Substitutions in a minibinder for a DUF1579 domain-containing protein

Target, a DUF1579 domain-containing protein: MRTAIRTFTLPSLLSKTFAAAFMIPFNLSLAAQQPVSNSVDMQHEAMRKLSFLAGHWSGPVTIVRGPGEALHLTQTENVEYKLDGLVLLIEGKSTSADGKVLFSALATIAYDDASHTYRFRAYNDGHYLDTELSVPVSGFSWSFTAGPAHIVNTMHLTSKGEWQEVTEATVGSNPPHRSVDMQLQHQP

Starting minibinder: MEEADELFEKAYNYIQNPEGLEKAAEAFEKLKEILDKNPEKYKDVNFVLHYFLRIYIEYFKELAKK

In silico complex, binder last:
């Protein structure tokens, strides 16, 4: 079947004006004048800023979620780009010394080009969170308010390239409570 | 201040010490009844209770059976 039924594209126009070099530069100039912002191009550019997270990470985590003693576990974070770099998938697990997975969460990060914001979406035990993510240089943070509780999570790379992450909760007029503290090394 | 928020904060204050656990269980039971009647309104409160305070919820459920 002929491709001549395809819309009159710039390649067809360029083919007809190929002998006229003057027209070719003008057509290229028009293409260069198109808006730079393409929604997918903006999402790729924004998501590339999170490339420092990609890979496999492991290290100690301390979890305080009650009046009892803190839990000292091994945290793993497995981070992969999906959908051609448009989504970052994060799988987190907290494992006891005997190999039992005590906590597990799945999260995604994507960029909403309409609002110019990163979205952090996390799933755990049949519940989910959807909130804005802040992406400073070599780090990320998210926060949200739920009733009287305000939750702040902050991650950064240390000068040694370690994943340092802290979660703090503030409930009503009580002082902040550090519920999660981890320091992970990138795995070869 | 909404009743669910007051119950949440009250339960949280009680769990700071072991001697407050029975009162925390009472506040949590009332809180759970409110949350269950309107799960979409309280979606984020449920996430906080389950993800960050899960140990407290399970602990109080066992205490409430006594």
């Amino acid at each position: 079947m002929r491709t001549a039924i395809r819309t009159f594209t710039l390649p067809s126009l360029l083919s007809k004006t190929f002998a006229a070099a003057f027209m070719i530069p003008f057509n290229l100039s028009l293409a260069a004048q198109q808006p730079v912002s393409n929604s997918v191009d903006m999402q790729h550019e924004a998501m590339r800023k999170l490339s420092f997270l990609a890979g496999h990470w492991s290290g100690p985590v301390t979890i305080v979620r009650g009046p009892g003693e803190a839990l000292h576990l091994t945290q793993t974070e497995n981070v992969e780009y999906k959908l051609d770099g448009l989504v970052l998938l994060i799988e987190g697990k907290s494992t006891s010394a005997d190999g039992k997975v005590l906590f597990s969460a799945l999260a995604t990060i994507a960029y909403d080009d309409a609002s110019h914001t990163y979205r952090f979406r996390a799933y755990n035990d049949g519940h989910y969170l959807d909130t804005e993510l802040s992406v400073p240089v070599s780090g990320f943070s998210w926060s949200f308010t739920a009733g009287p509780a305000h939750i702040v999570n902050t991650m950064h790379l240390t000068s040694k390239g370690e994943w340092q992450e802290v979660t703090e909760a503030t409930v009503g007029s009580n002082p902040p409570h550090r519920s999660v503290d981890m320091q992970l090394q990138h795995q070869p | 201040m909404e009743e669910a928020d007051e119950l949440f904060e009250k339960a949280y204050n009680y769990i700071q010490n072991p001697e407050g656990l029975e009162k925390a269980a009472e506040a949590f039971e009332k809180l759970k009844e409110i949350l269950d009647k309107n799960p979409e309104k309280y979606k984020d409160v449920n996430f906080v209770l389950h993800y960050f305070l899960r140990i407290y919820i399970e602990y109080f459920k066992e205490l409430a059976k006594k």

The structures and binding effects described here are all computed predictions, not measurements.

1. Design 1 combines D5Y, Y51W and E62D, and ranks higher than the starting binder. In the binder's third helix, W51 trades the old tyrosine's contact with target N124 for one with F103, an aromatic partner suited to its broad ring. D62 forms a salt bridge to target R65, where the longer glutamate had no lasting partner. In the first helix, Y5 lies against target G147 and P148, as aspartate did. Any of these could contribute, and all three enter the baseline.

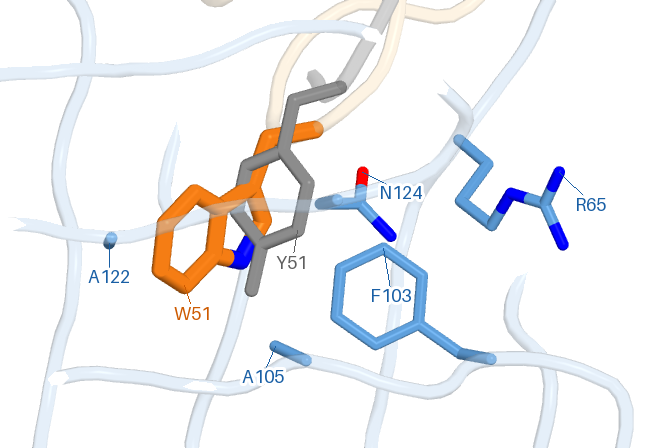
Y51W near target R65, F103 and N124, with the old side chain gray, the new one orange and target residues blue. Each close-up shows one of several predicted models, with close polar atoms joined by dashes; a bond that most other predictions lack is treated as absent in the text.

2. With F8Y, Y12H and K43R, the design ranks far lower than the baseline. No reliable binding arrangement emerges, so only the old contacts offer clues. Binder F8 meets target P148 and A149, Y12 meets V171 and N174, and loop residue K43 meets Y128. Adding a hydroxyl at 8 or shrinking the ring at 12 may spoil the first helix's largely nonpolar packing.

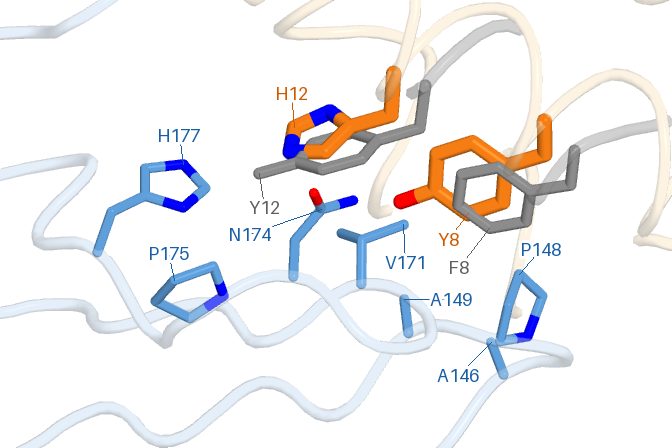
F8Y and Y12H near target P148, A149, V171 and N174.

3. Y5F and R54K together bring a large predicted loss. Binder F5 still touches target G147 and P148, adding A146, and K54 keeps the salt bridge to target D125. Yet the binder shifts, and its F52 leaves target W142, F144 and I151. Both substitutions look conservative, but either the tyrosine hydroxyl or arginine's branched, hydrogen-bonding tip may help set its position. Neither is kept.

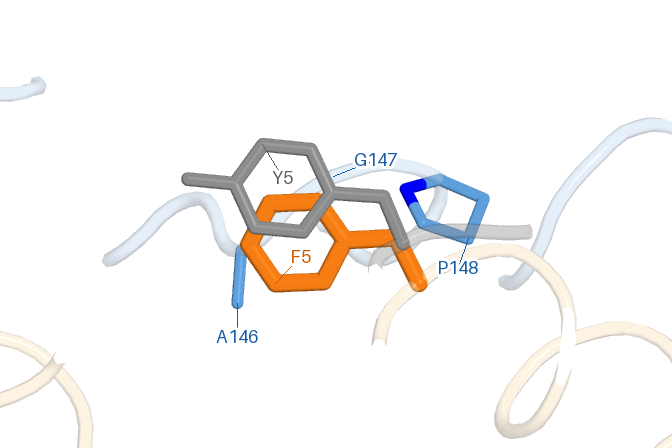
Y5F beside target A146, G147 and P148.

4. The pair L49F and L53A, both in the third helix, is predicted to be advantageous. Binder F49 reaches target A146 and P148, a nonpolar surface that leucine did not engage steadily, while A53 gives up only a marginal contact with target V171. Nearby, binder F8 moves from P148 to V171, and F52 loses target W142 and F144. Enlarging one side chain while trimming another may let the helices settle better. Both join the baseline.

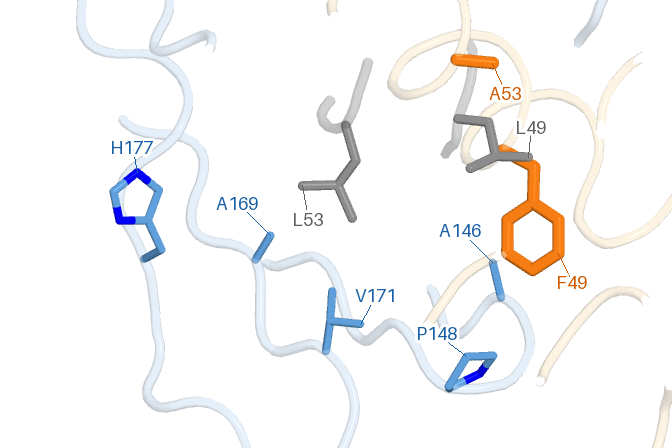
L49F and L53A near target A146, P148 and V171.

5. Predicted affinity is much lower with E9Q, F47Q and Y56I, and the complex cannot be modelled with confidence. In the baseline, binder E9 touches target P148 and Y56 rests on R65, while F47 nestles among target A122, Y123, N124, H127, Y128 and L129. Replacing that well-surrounded ring with a polar amide is the likeliest cause, although it is not tested alone.

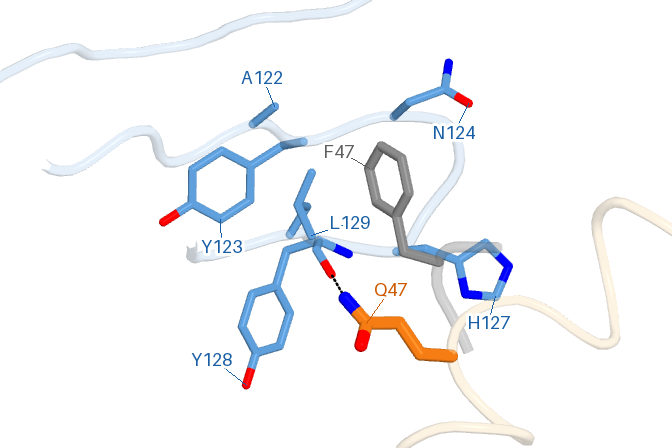
F47Q among target A122, Y123, N124, H127, Y128 and L129.

6. I15L with F49M is predicted to be tolerated, leaving the rank about level. Binder M49 only grazes target A146 and loses P148, but L15, in the first helix, sits more fully against target P67. Binder F8 also regains P148, and Y12 hydrogen-bonds to target H177. These gains may offset the missing ring. The baseline retains I15 and F49.

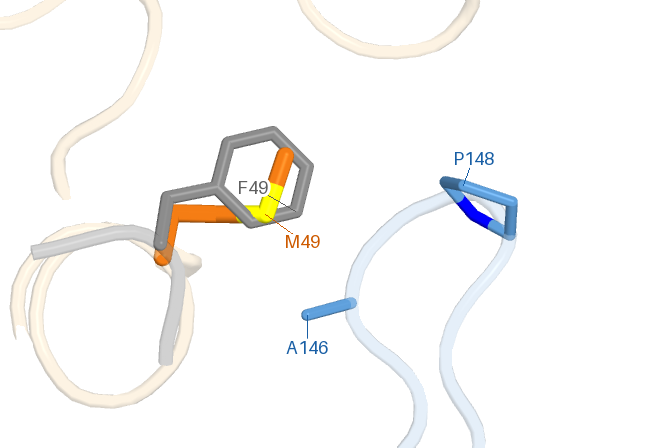
F49M near target A146 and P148.

7. The modelled interaction gets weaker with N17D and Y56G. Binder loop position 17 only brushes target P67 with either side chain. G56, however, loses the tyrosine's packing against target R65, and glycine tends to destabilize a helix, making it the more plausible cause. New contacts from binder W51 and F52 to R65 apparently do not compensate.

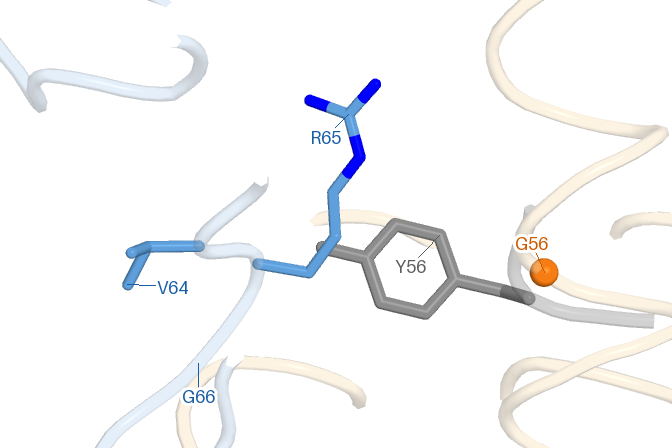
Y56G beside target V64, R65 and G66.

8. A design carrying H50S and R54K ranks far lower. Serine is too short to reproduce binder H50's packing against target H127. K54 preserves the salt bridge to target D125 and the contact with F103, but lacks arginine's hydrogen bond to the L102 backbone. Charge alone therefore seems insufficient for this face of the third helix, though the two effects cannot be separated.

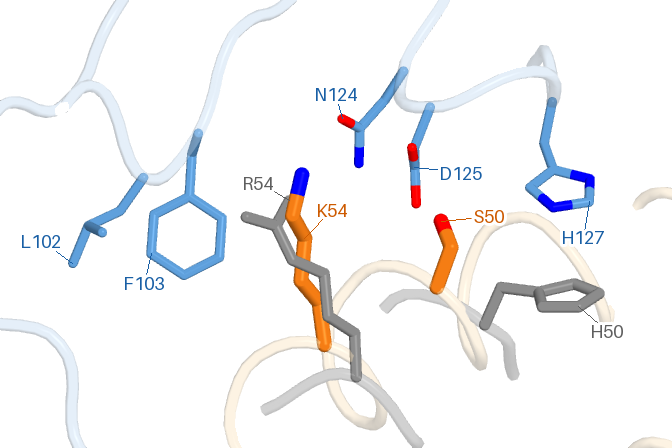
R54K and H50S near target L102, F103, D125 and H127.

9. H50N and R54E are predicted to be severely damaging. Binder N50 still touches target H127, but E54 keeps none of arginine's contacts with target L102, F103 and D125. Placing a negative charge near D125 replaces attraction with likely repulsion, which may account for much of the loss.

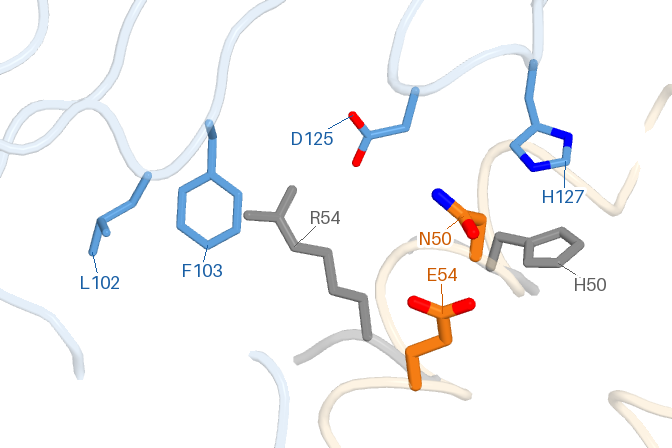
R54E and H50N near target L102, F103, D125 and H127.

10. Substituting V48A and D62E lowers predicted affinity. Binder V48 fills a hydrophobic patch formed by target F144, A146 and I151, of which alanine reaches only F144. E62 loses the salt bridge to target R65, echoing the starting binder and suggesting that the shorter aspartate places its charge better. Either loss could matter, and V48 and D62 stay.

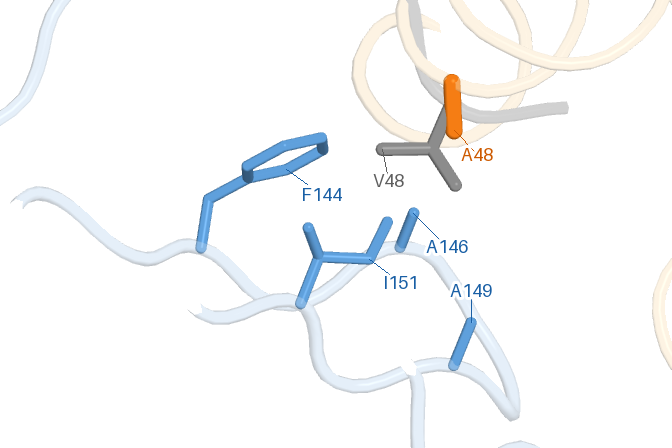
V48A against target F144, A146 and I151.

11. I15S and N17D yield a predicted gain and are carried into the baseline. These binder positions, in the first helix and the following loop, make only glancing contact with target P67 before and after, so the contacts do not explain the result. An effect on the binder's own turn is possible. The presence of N17D here also strengthens the case against Y56G in design 7.

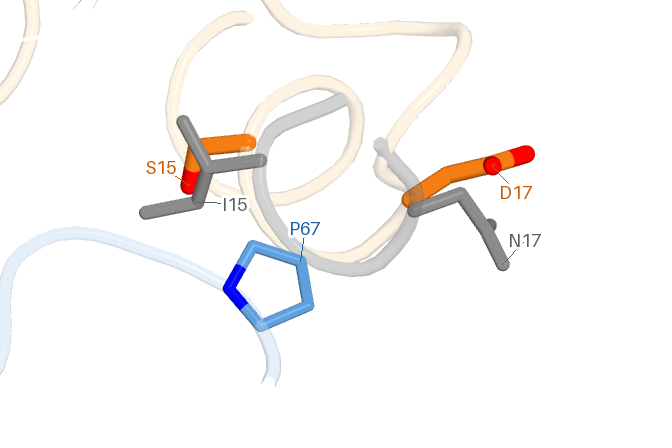
I15S and N17D near target P67.

12. With N46S and I55L in the third helix, predicted affinity is essentially unchanged. Binder S46 touches target H127 as asparagine did. L55 keeps isoleucine's contacts with target R65 and F103 and adds I63. Both sites seem to accept a chemically similar residue, but neither substitution is adopted.

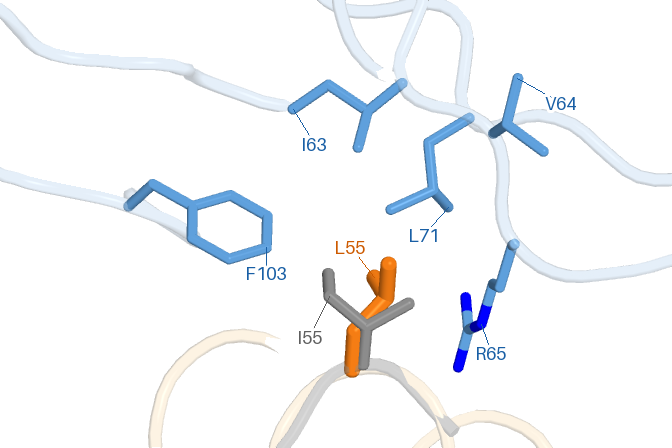
I55L near target I63, R65 and F103.

13. The combination I34L, N38H and H50N ranks far lower. Binder positions 34, in the second helix, and 38, in a loop, have no persistent target contact in either form, and N50 still meets target H127. The contacts give no clear explanation. H50N recurs from design 9, hinting that the histidine ring matters, but the other substitutions could disturb the binder's fold.

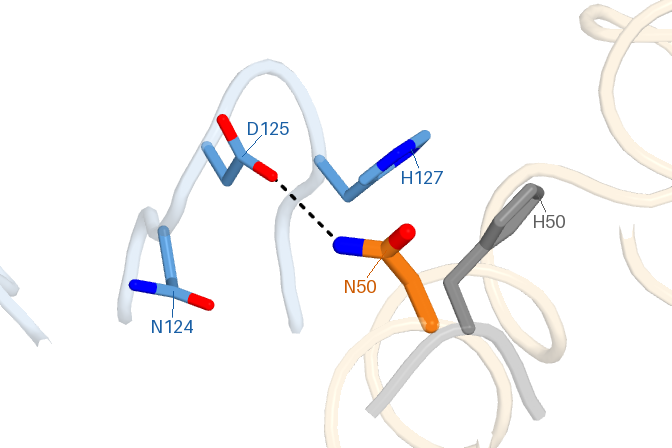
H50N near target N124, D125 and H127.

14. V45I, N46S and I55L make the modelled interaction much weaker. This design differs from design 12 only by V45I, which implicates that binder loop substitution, at least in this combination. I45 still touches target A146, and S46 hydrogen-bonds to target H127, but binder V48 loses A146 and F49 loses both A146 and P148. The extra bulk probably holds these neighbours away from the target.

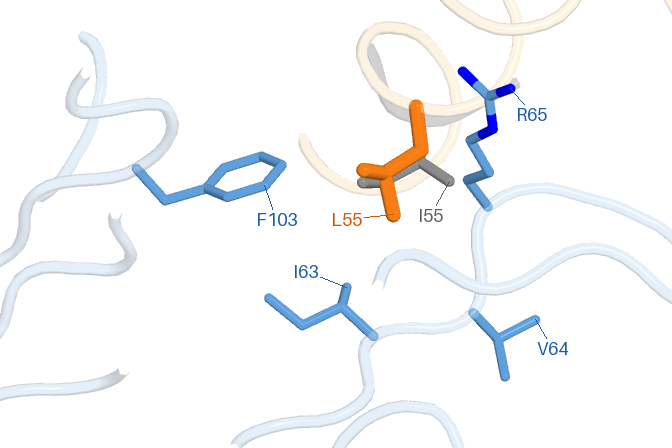
I55L beside target I63, V64, R65 and F103.

15. A large predicted loss follows from N13D, V45F and R54E. Binder D13 retains the hydrogen bond to target N174, and F45 reaches P148 as well as A146, but E54 again forfeits target L102, F103 and D125. The binder is displaced, with its F47 losing target Y123 and N124. Charge reversal at 54 and crowding at 45 are both plausible causes.

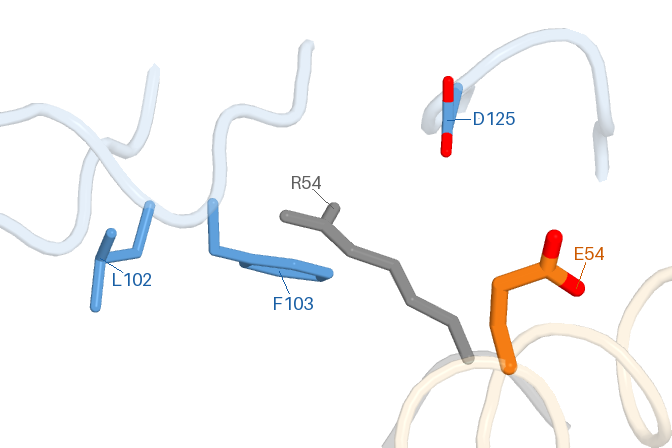
R54E near target L102, F103 and D125.

16. R54K paired with I55L ranks lower. Binder K54 keeps the salt bridge to target D125 and, this time, the hydrogen bond to the L102 backbone, but loses F103. L55 touches target I63 and F103 while leaving R65. Since I55L was tolerated in design 12, lysine is the likelier cause. Arginine's flat tip may be better able to combine ring packing with polar contacts.

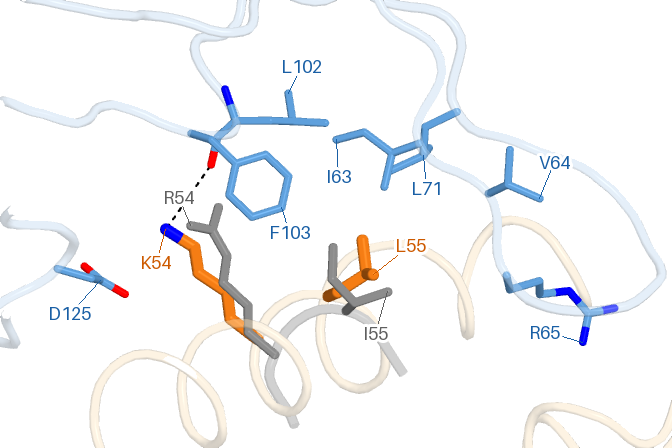
R54K and I55L near target I63, R65, L102, F103 and D125.

17. K43R and F60I produce no appreciable change in predicted affinity. In the binder's loop, R43 lies more fully against target Y128 than lysine did, without evident benefit. Position 60, in the third helix, has no stable target contact with either residue. The baseline stands.

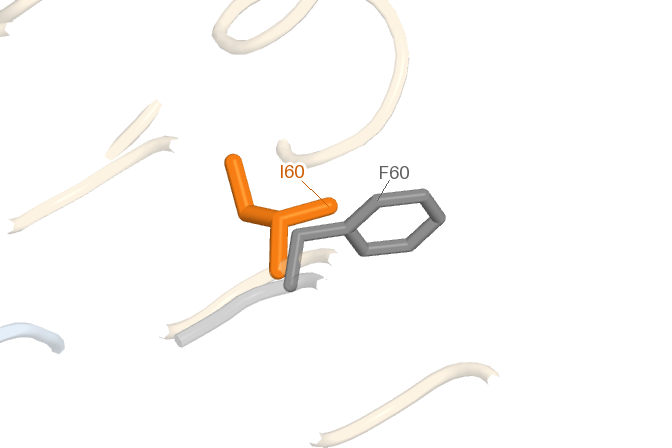
F60I, with no target residue near enough to be drawn.

Design 11 is the best overall. It ranks far higher than the starting binder, has a confidently predicted interface, and carries D5Y, I15S, N17D, L49F, Y51W, L53A and E62D.

Its sequence is: MEEAYELFEKAYNYSQDPEGLEKAAEAFEKLKEILDKNPEKYKDVNFVFHWFARIYIEYFKDLAKK

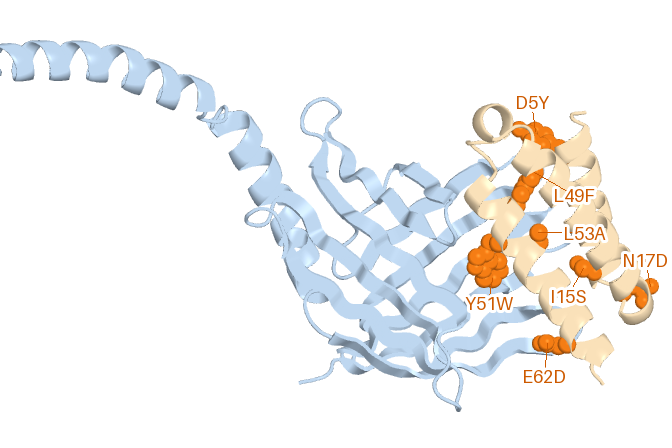
The final complex, with the target pale blue, the binder pale orange and side chains that differ from the start shown as orange spheres.

For this target, the predictions favor a third helix with a hydrophobic face: an aromatic ring at binder 47 among target A122, Y123, N124 and H127 to L129, valine at 48 against F144, A146 and I151, and tryptophan at 51 against I63 and V180. Phenylalanine at 49 covers target A146 and P148, though methionine is tolerated alongside I15L. Histidine is preferred at 50, facing target H127, and arginine at 54, engaging D125, F103 and the L102 backbone. Target R65 is met by an aliphatic residue at 55, tyrosines at 56 and 59, and aspartate at 62.

In the first helix, the predictions favor aromatic Y5, F8 and Y12 against the target surface around P148, A149 and V171, with a hydrogen-bonding side chain at 13 for target N174. They disfavor anything bulkier than valine at binder 45, polar replacement of F47, trimming of V48 or Y56, serine or asparagine at 50, and lysine or glutamate at 54. Because substitutions come in groups, most of these preferences are inferences, and the most consistent is to keep R54.